# An antibody Fv at the helical face of a bacterial toxin

The starting design is an antibody Fv that sits across a largely helical surface of a bacterial toxin.

Target sequence: MPVTYHLTPDAQSDLIGIHRFTLAQWGTTQSKTYLSGLRQTILLLAETPSLGKNRPEVRMNVFSFPYSSHVIYYIQHEHQFVVFGILHKSMVPLAHLAEREII

Starting design: VH: QVQLQQSGPRLVRPSQTLSLTCAISGDSVSNDDYGWSWIRQSPSRGLEWLGRTYWWDGWTNDYAVSVKSRITVNPDTSRNQFTLQLNSVTPEDTALYYCARSETLAFGLPGSFEYWGQGTLVTVSS VL: QSALTQPASVSGSPGQSITISCTGTSSDVMGKKFVSWYQQHPDKAPKVLLYEVSKRASGVSSRFSGSKSGNTASLTISGLQAEDQADYHCSSFASWEYQVFGGGTKLTVL

All structures and binding outcomes here come from computation, and none has been measured. Antibody residues are marked HC (heavy chain) or LC (light chain) and numbered sequentially along each chain. Unmarked residues belong to the toxin.

CDR-H3 occupies the centre of the interface, where HC Leu105, HC Ala106, HC Phe107 and HC Leu109 meet a mostly nonpolar patch around the toxin's Leu15, Ile16 and Leu35. Salt bridges surround it: HC Asp32 and HC Asp33 pair with toxin Lys32, HC Glu103 and LC Glu52 with Arg20, and LC Lys32 with Asp10. Each variant is made from, and compared with, the baseline, meaning the best design so far.

## The CDR-L1 edge and the CDR-H3 tip

The variant LC S27L is predicted to bind far worse than the starting design. LC Ser27 forms a hydrogen bond to Glu101, which a leucine side chain cannot make. That loss may contribute, but the variant has no reliable modelled pose, and a peripheral bond hardly explains so large an effect.

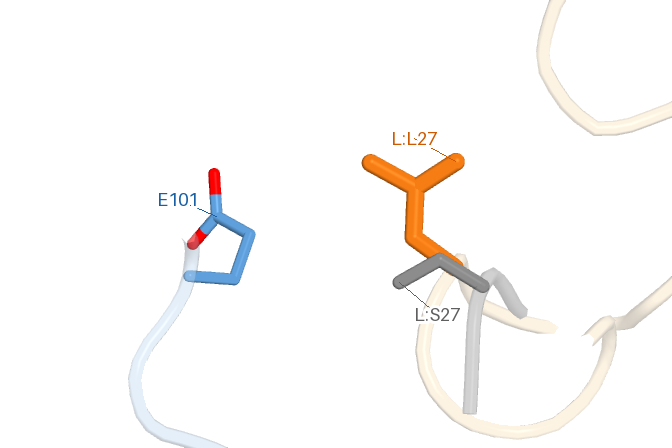
LC S27L is shown near toxin Glu101, with the old side chain in gray, the new one in orange and the toxin in blue. Each close-up shows one of several predicted models, with close polar atoms joined by dashes; a bond that most other predictions lack is treated as absent in the text.

Combining HC F107M, HC L109M and LC S27T also makes predicted binding much worse. In the baseline, HC Phe107 lies in a pocket formed by Tyr5, Leu15, Leu38, Arg39 and Ile42, while HC Leu109 rests against Gln12, Leu15 and Ile16. Flexible methionines may fit these surfaces less snugly, and threonine adds a methyl group beside the hydroxyl that reaches Glu101. The new arrangement is uncertain, and the effects cannot be separated.

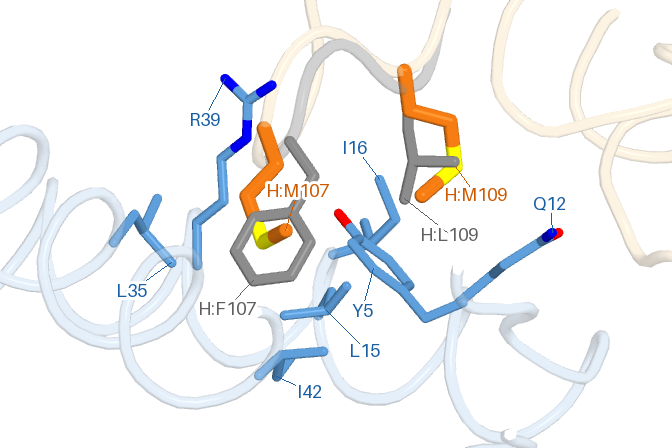
HC F107M and HC L109M appear with toxin Tyr5, Gln12, Leu15, Ile16, Arg39 and Ile42.

With HC A106L, the Fv is expected to bind far worse. HC Ala106 tucks against Leu15, His19 and Leu35, and its backbone forms a hydrogen bond to His19. No dependable pose emerges for leucine, which is probably too large for so close an approach.

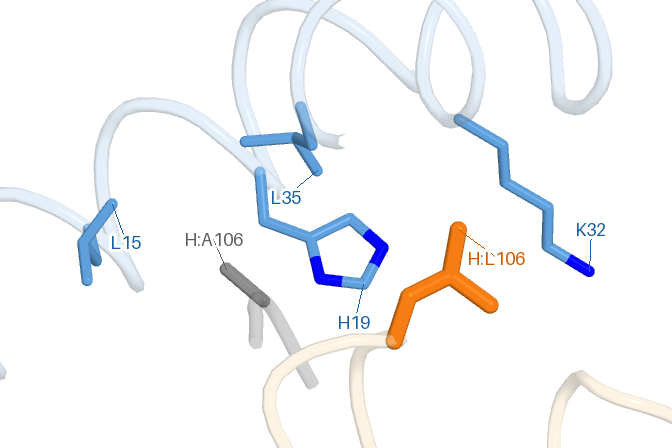
HC A106L is overlaid on the baseline pose among toxin Leu15, His19, Lys32 and Leu35.

HC F107W is predicted to bind much worse. Tryptophan stays aromatic, but its larger ring system may not fit where phenylalanine lies among Tyr5, Leu15 and Ile42. This is an inference from the baseline, since the variant cannot be placed with confidence.

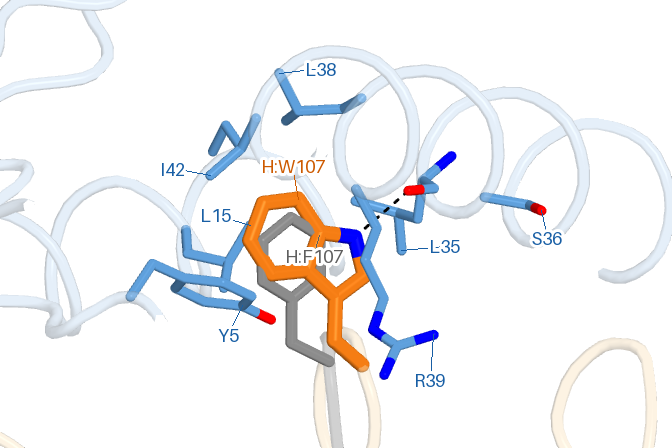
HC F107W is drawn with toxin Tyr5, Leu15, Leu35, Leu38, Arg39 and Ile42.

## The rim around Arg20 and Arg39

A variant carrying HC E103K, HC L105P and LC K33Y is computed to bind far worse. Lysine puts a positive charge where HC Glu103 pairs with Arg20. Proline replaces a leucine that covers Ile16 and His19, and it constrains the loop backbone. Tyrosine replaces a lysine that only grazes Ser13. Any of these could matter, and the modelled complex is too uncertain to distinguish them.

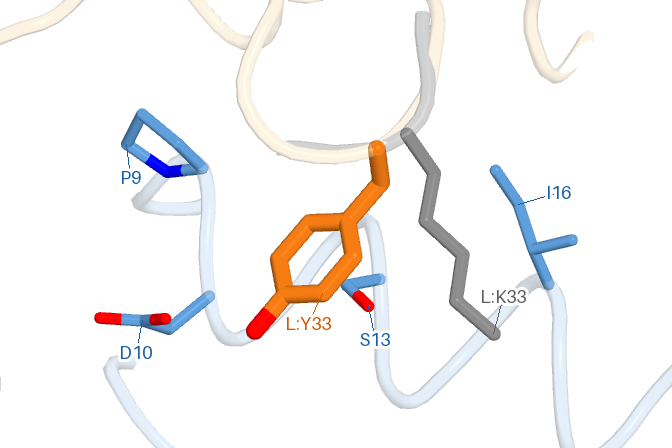
LC K33Y is superimposed on the baseline pose near toxin Pro9, Asp10, Ser13 and Ile16.

Together, HC D57S, HC E103W and LC S27K give much worse predicted binding. Each alters a polar link, to Ser36, Arg20 and Glu101 respectively. Tryptophan cannot supply the charge that pairs with Arg20, but without a trustworthy pose or a single mutant, that remains only one possible cause.

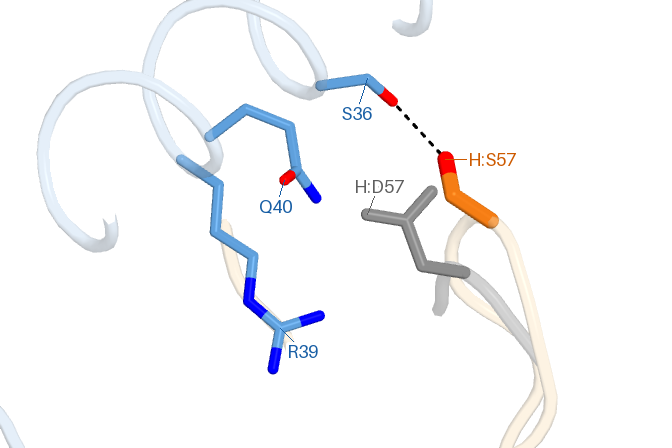
HC D57S is shown beside toxin Ser36, Arg39 and Gln40.

HC W56E is predicted to bind better and becomes the baseline. The tryptophan in CDR-H2 leans on Leu35 and Arg39, whereas glutamate forms a salt bridge with Arg39. The neighbouring hydrogen bond from HC Asp57 to Ser36 disappears. Matching the arginine's charge appears to outweigh both that bond and the aromatic packing.

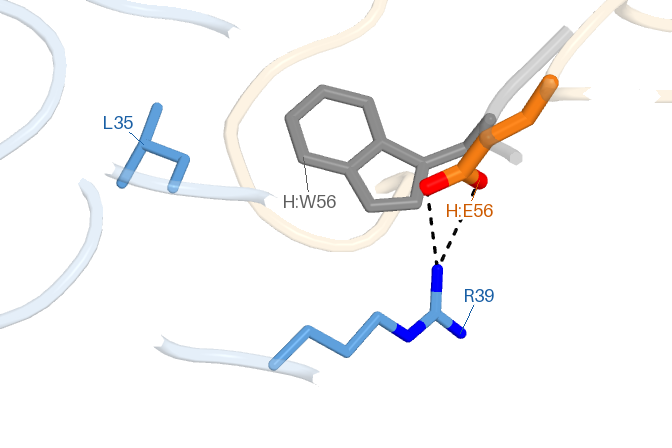
HC W56E appears with toxin Leu35 and Arg39.

## The niche beside His19

On this baseline, HC A106G makes predicted binding far worse. Glycine removes the methyl group that touches Leu15, His19 and Leu35, and its flexibility may unsettle the backbone hydrogen bond to His19. No well-defined pose is available to check either idea.

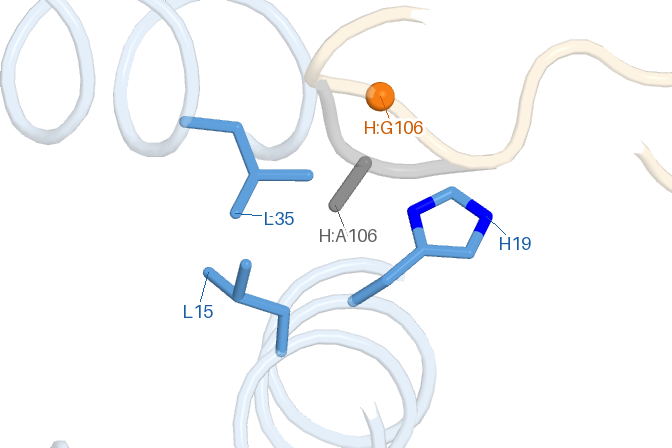
HC A106G is drawn among toxin Leu15, His19 and Leu35.

The HC A106D variant is likewise expected to bind much worse. Its placement is unresolved, but aspartate would bring a charge against Leu15 and Leu35, where shedding water is costly. Taken with leucine and glycine, this suggests a niche suited to a single methyl group.

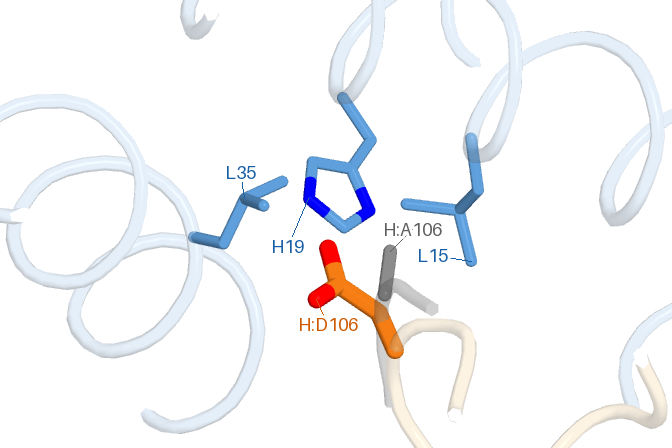
HC A106D is laid onto the baseline pose with toxin Leu15, His19 and Leu35.

## The light chain along Pro9 to Ile16

With LC F34I, the Fv is predicted to bind better, and the mutation joins HC W56E in the baseline. Both the old phenylalanine and the new isoleucine lie against Ile16. The smaller, branched side chain may fit more comfortably, but the contacts alone do not explain the gain.

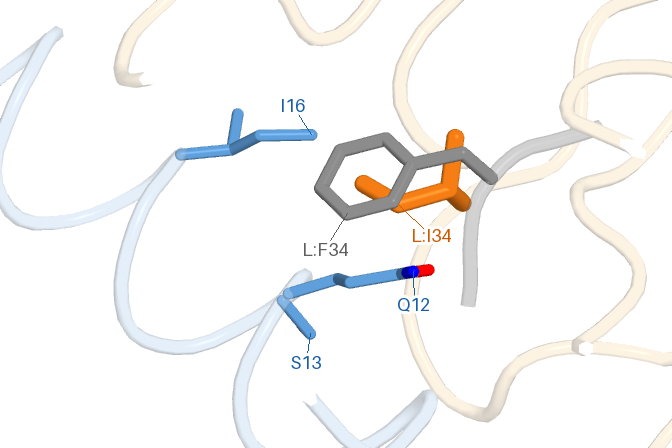
LC F34I is shown with toxin Gln12, Ser13 and Ile16.

Adding LC D28E, LC F93L and LC S95N gives far better predicted binding, and all three are carried forward. Their own contacts are sparse. LC Asp28 brushes Pro9 and Ile103, and LC Ser95 brushes His6, while neither replacement keeps a steady contact. LC position 93 only skims Gln12 with either side chain.

The clearer change is at LC Lys32, which now lies against Pro9 and Ser13 and regains the Asp10 salt bridge, present at the start but absent from the preceding baseline. The mutations may therefore act indirectly, by repositioning the light-chain loops. None can be credited individually.

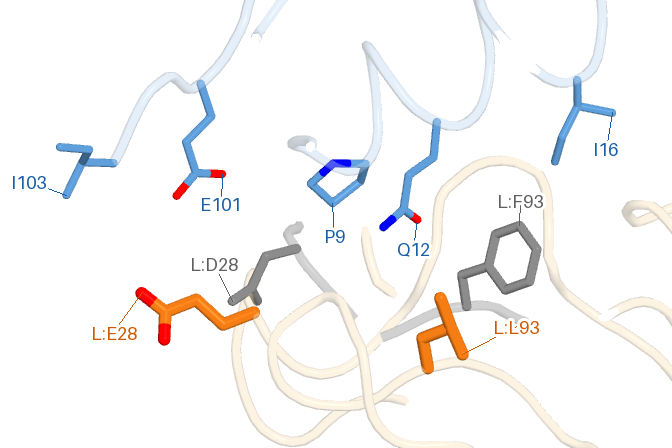
LC F93L and LC D28E appear with toxin Pro9, Gln12, Ile16, Glu101 and Ile103.

## CDR-H3 and the nonpolar centre

The combination of HC L105W, HC F107N and HC L109M is predicted to bind far worse. It adds bulk over Ile16 and His19, offers a small polar amide to the phenylalanine pocket, and replaces a leucine that by now rests only on Gln12. Poor pocket filling is a plausible cause, although the mutations are confounded and the pose is unreliable.

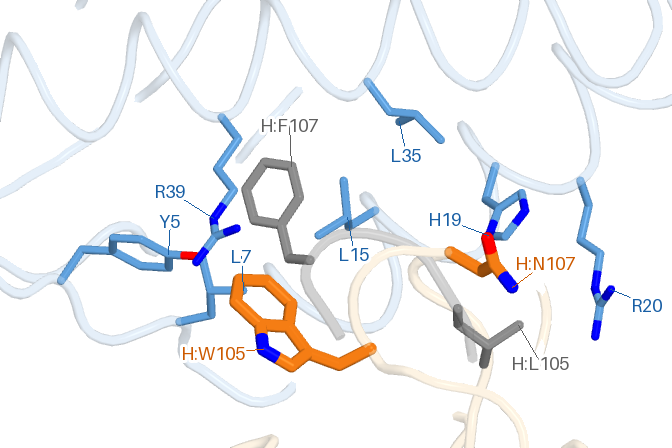
HC F107N and HC L105W are overlaid on the baseline pose near toxin Tyr5, Leu15, His19, Arg20, Leu35 and Arg39.

HC L105S alone is enough to make computed binding much worse. Leucine sits firmly against Ile16 and His19, whereas serine scarcely reaches them. Nonpolar coverage of this patch therefore seems important in its own right.

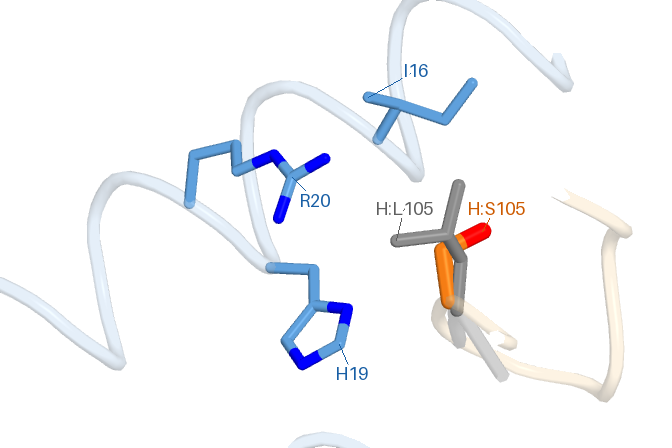
HC L105S is drawn beside toxin Ile16, His19 and Arg20.

For HC F107Y, the prediction is worse binding. Tyrosine keeps contact with Leu15 and Arg39, adds Leu35, and forms hydrogen bonds to the backbone of Leu35 and Arg39. However, it gives up packing against Tyr5, Leu38 and Ile42. The hydroxyl apparently shifts the ring, and the new bonds do not seem to repay the lost fit.

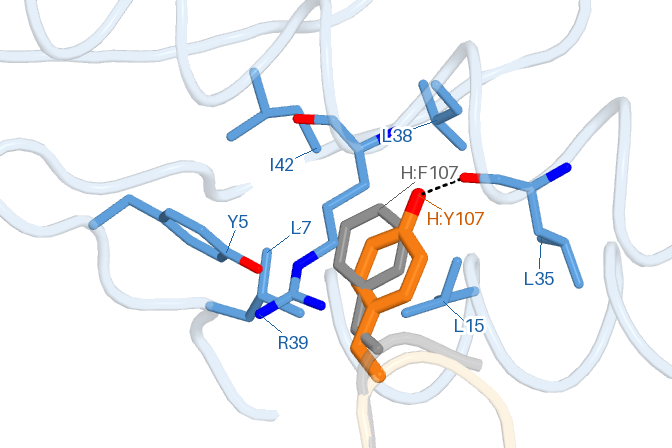
HC F107Y is shown among toxin Tyr5, Leu15, Leu35, Leu38, Arg39 and Ile42.

A variant with HC F107V, HC L109H and LC K32T is expected to bind far worse. Valine is probably too short to fill the pocket, histidine changes the surface offered to Gln12, and threonine cannot form the Asp10 salt bridge. Their separate contributions are unknown, and the complex has no convincing modelled arrangement.

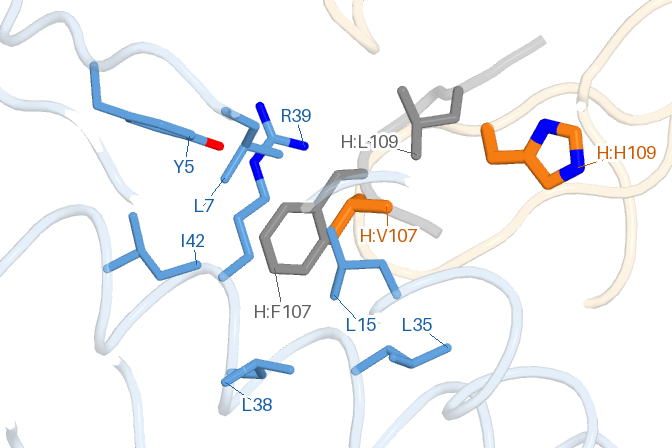
HC F107V and HC L109H appear with toxin Tyr5, Leu7, Leu15, Leu35, Leu38, Arg39 and Ile42.

## The interface as a whole

The best design carries HC W56E with LC D28E, LC F34I, LC F93L and LC S95N. It is predicted to bind far better than the starting design, and its interface is modelled with confidence.

Final design: VH: QVQLQQSGPRLVRPSQTLSLTCAISGDSVSNDDYGWSWIRQSPSRGLEWLGRTYWEDGWTNDYAVSVKSRITVNPDTSRNQFTLQLNSVTPEDTALYYCARSETLAFGLPGSFEYWGQGTLVTVSS VL: QSALTQPASVSGSPGQSITISCTGTSSEVMGKKIVSWYQQHPDKAPKVLLYEVSKRASGVSSRFSGSKSGNTASLTISGLQAEDQADYHCSSLANWEYQVFGGGTKLTVL

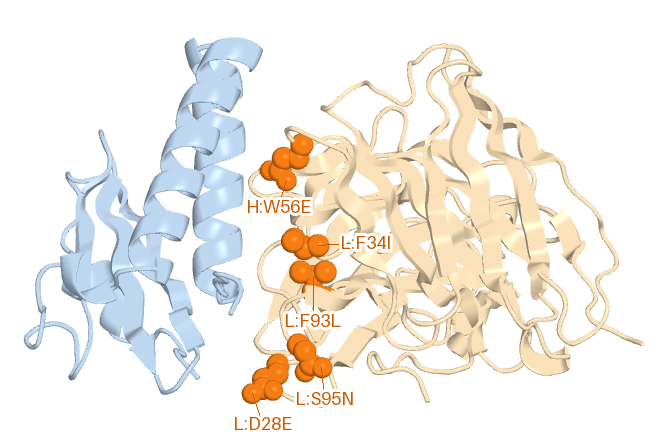
The final complex shows the toxin in pale blue, the Fv in pale orange and the side chains that differ from the start as orange spheres.

At the centre, the predictions favor a closely fitted, nonpolar CDR-H3: leucine at HC 105 over Ile16 and His19, alanine at HC 106 in the adjoining niche, and phenylalanine at HC 107 reaching Tyr5, Leu38 and Ile42.

At the rim, they favor complementary charges, most directly glutamate at HC 56 opposite Arg39. The best design also retains HC Asp32 and HC Asp33 against toxin Lys32, HC Glu103 and LC Glu52 against Arg20, and LC Lys32 against Asp10, though none of these is tested alone. On the light-chain side, isoleucine is preferred to phenylalanine at LC 34, and LC Glu28, LC Leu93 and LC Asn95 are favored as a set. In that setting, LC Lys33 lies along Ser13 and Ile16, and LC Trp96 rests on His6, Thr8, Pro9 and Val82.

The predictions argue against enlarging, removing or charging the HC Ala106 side chain, adding bulk or a hydroxyl to HC Phe107, making HC Leu105 small and polar, or replacing LC Ser27 with leucine.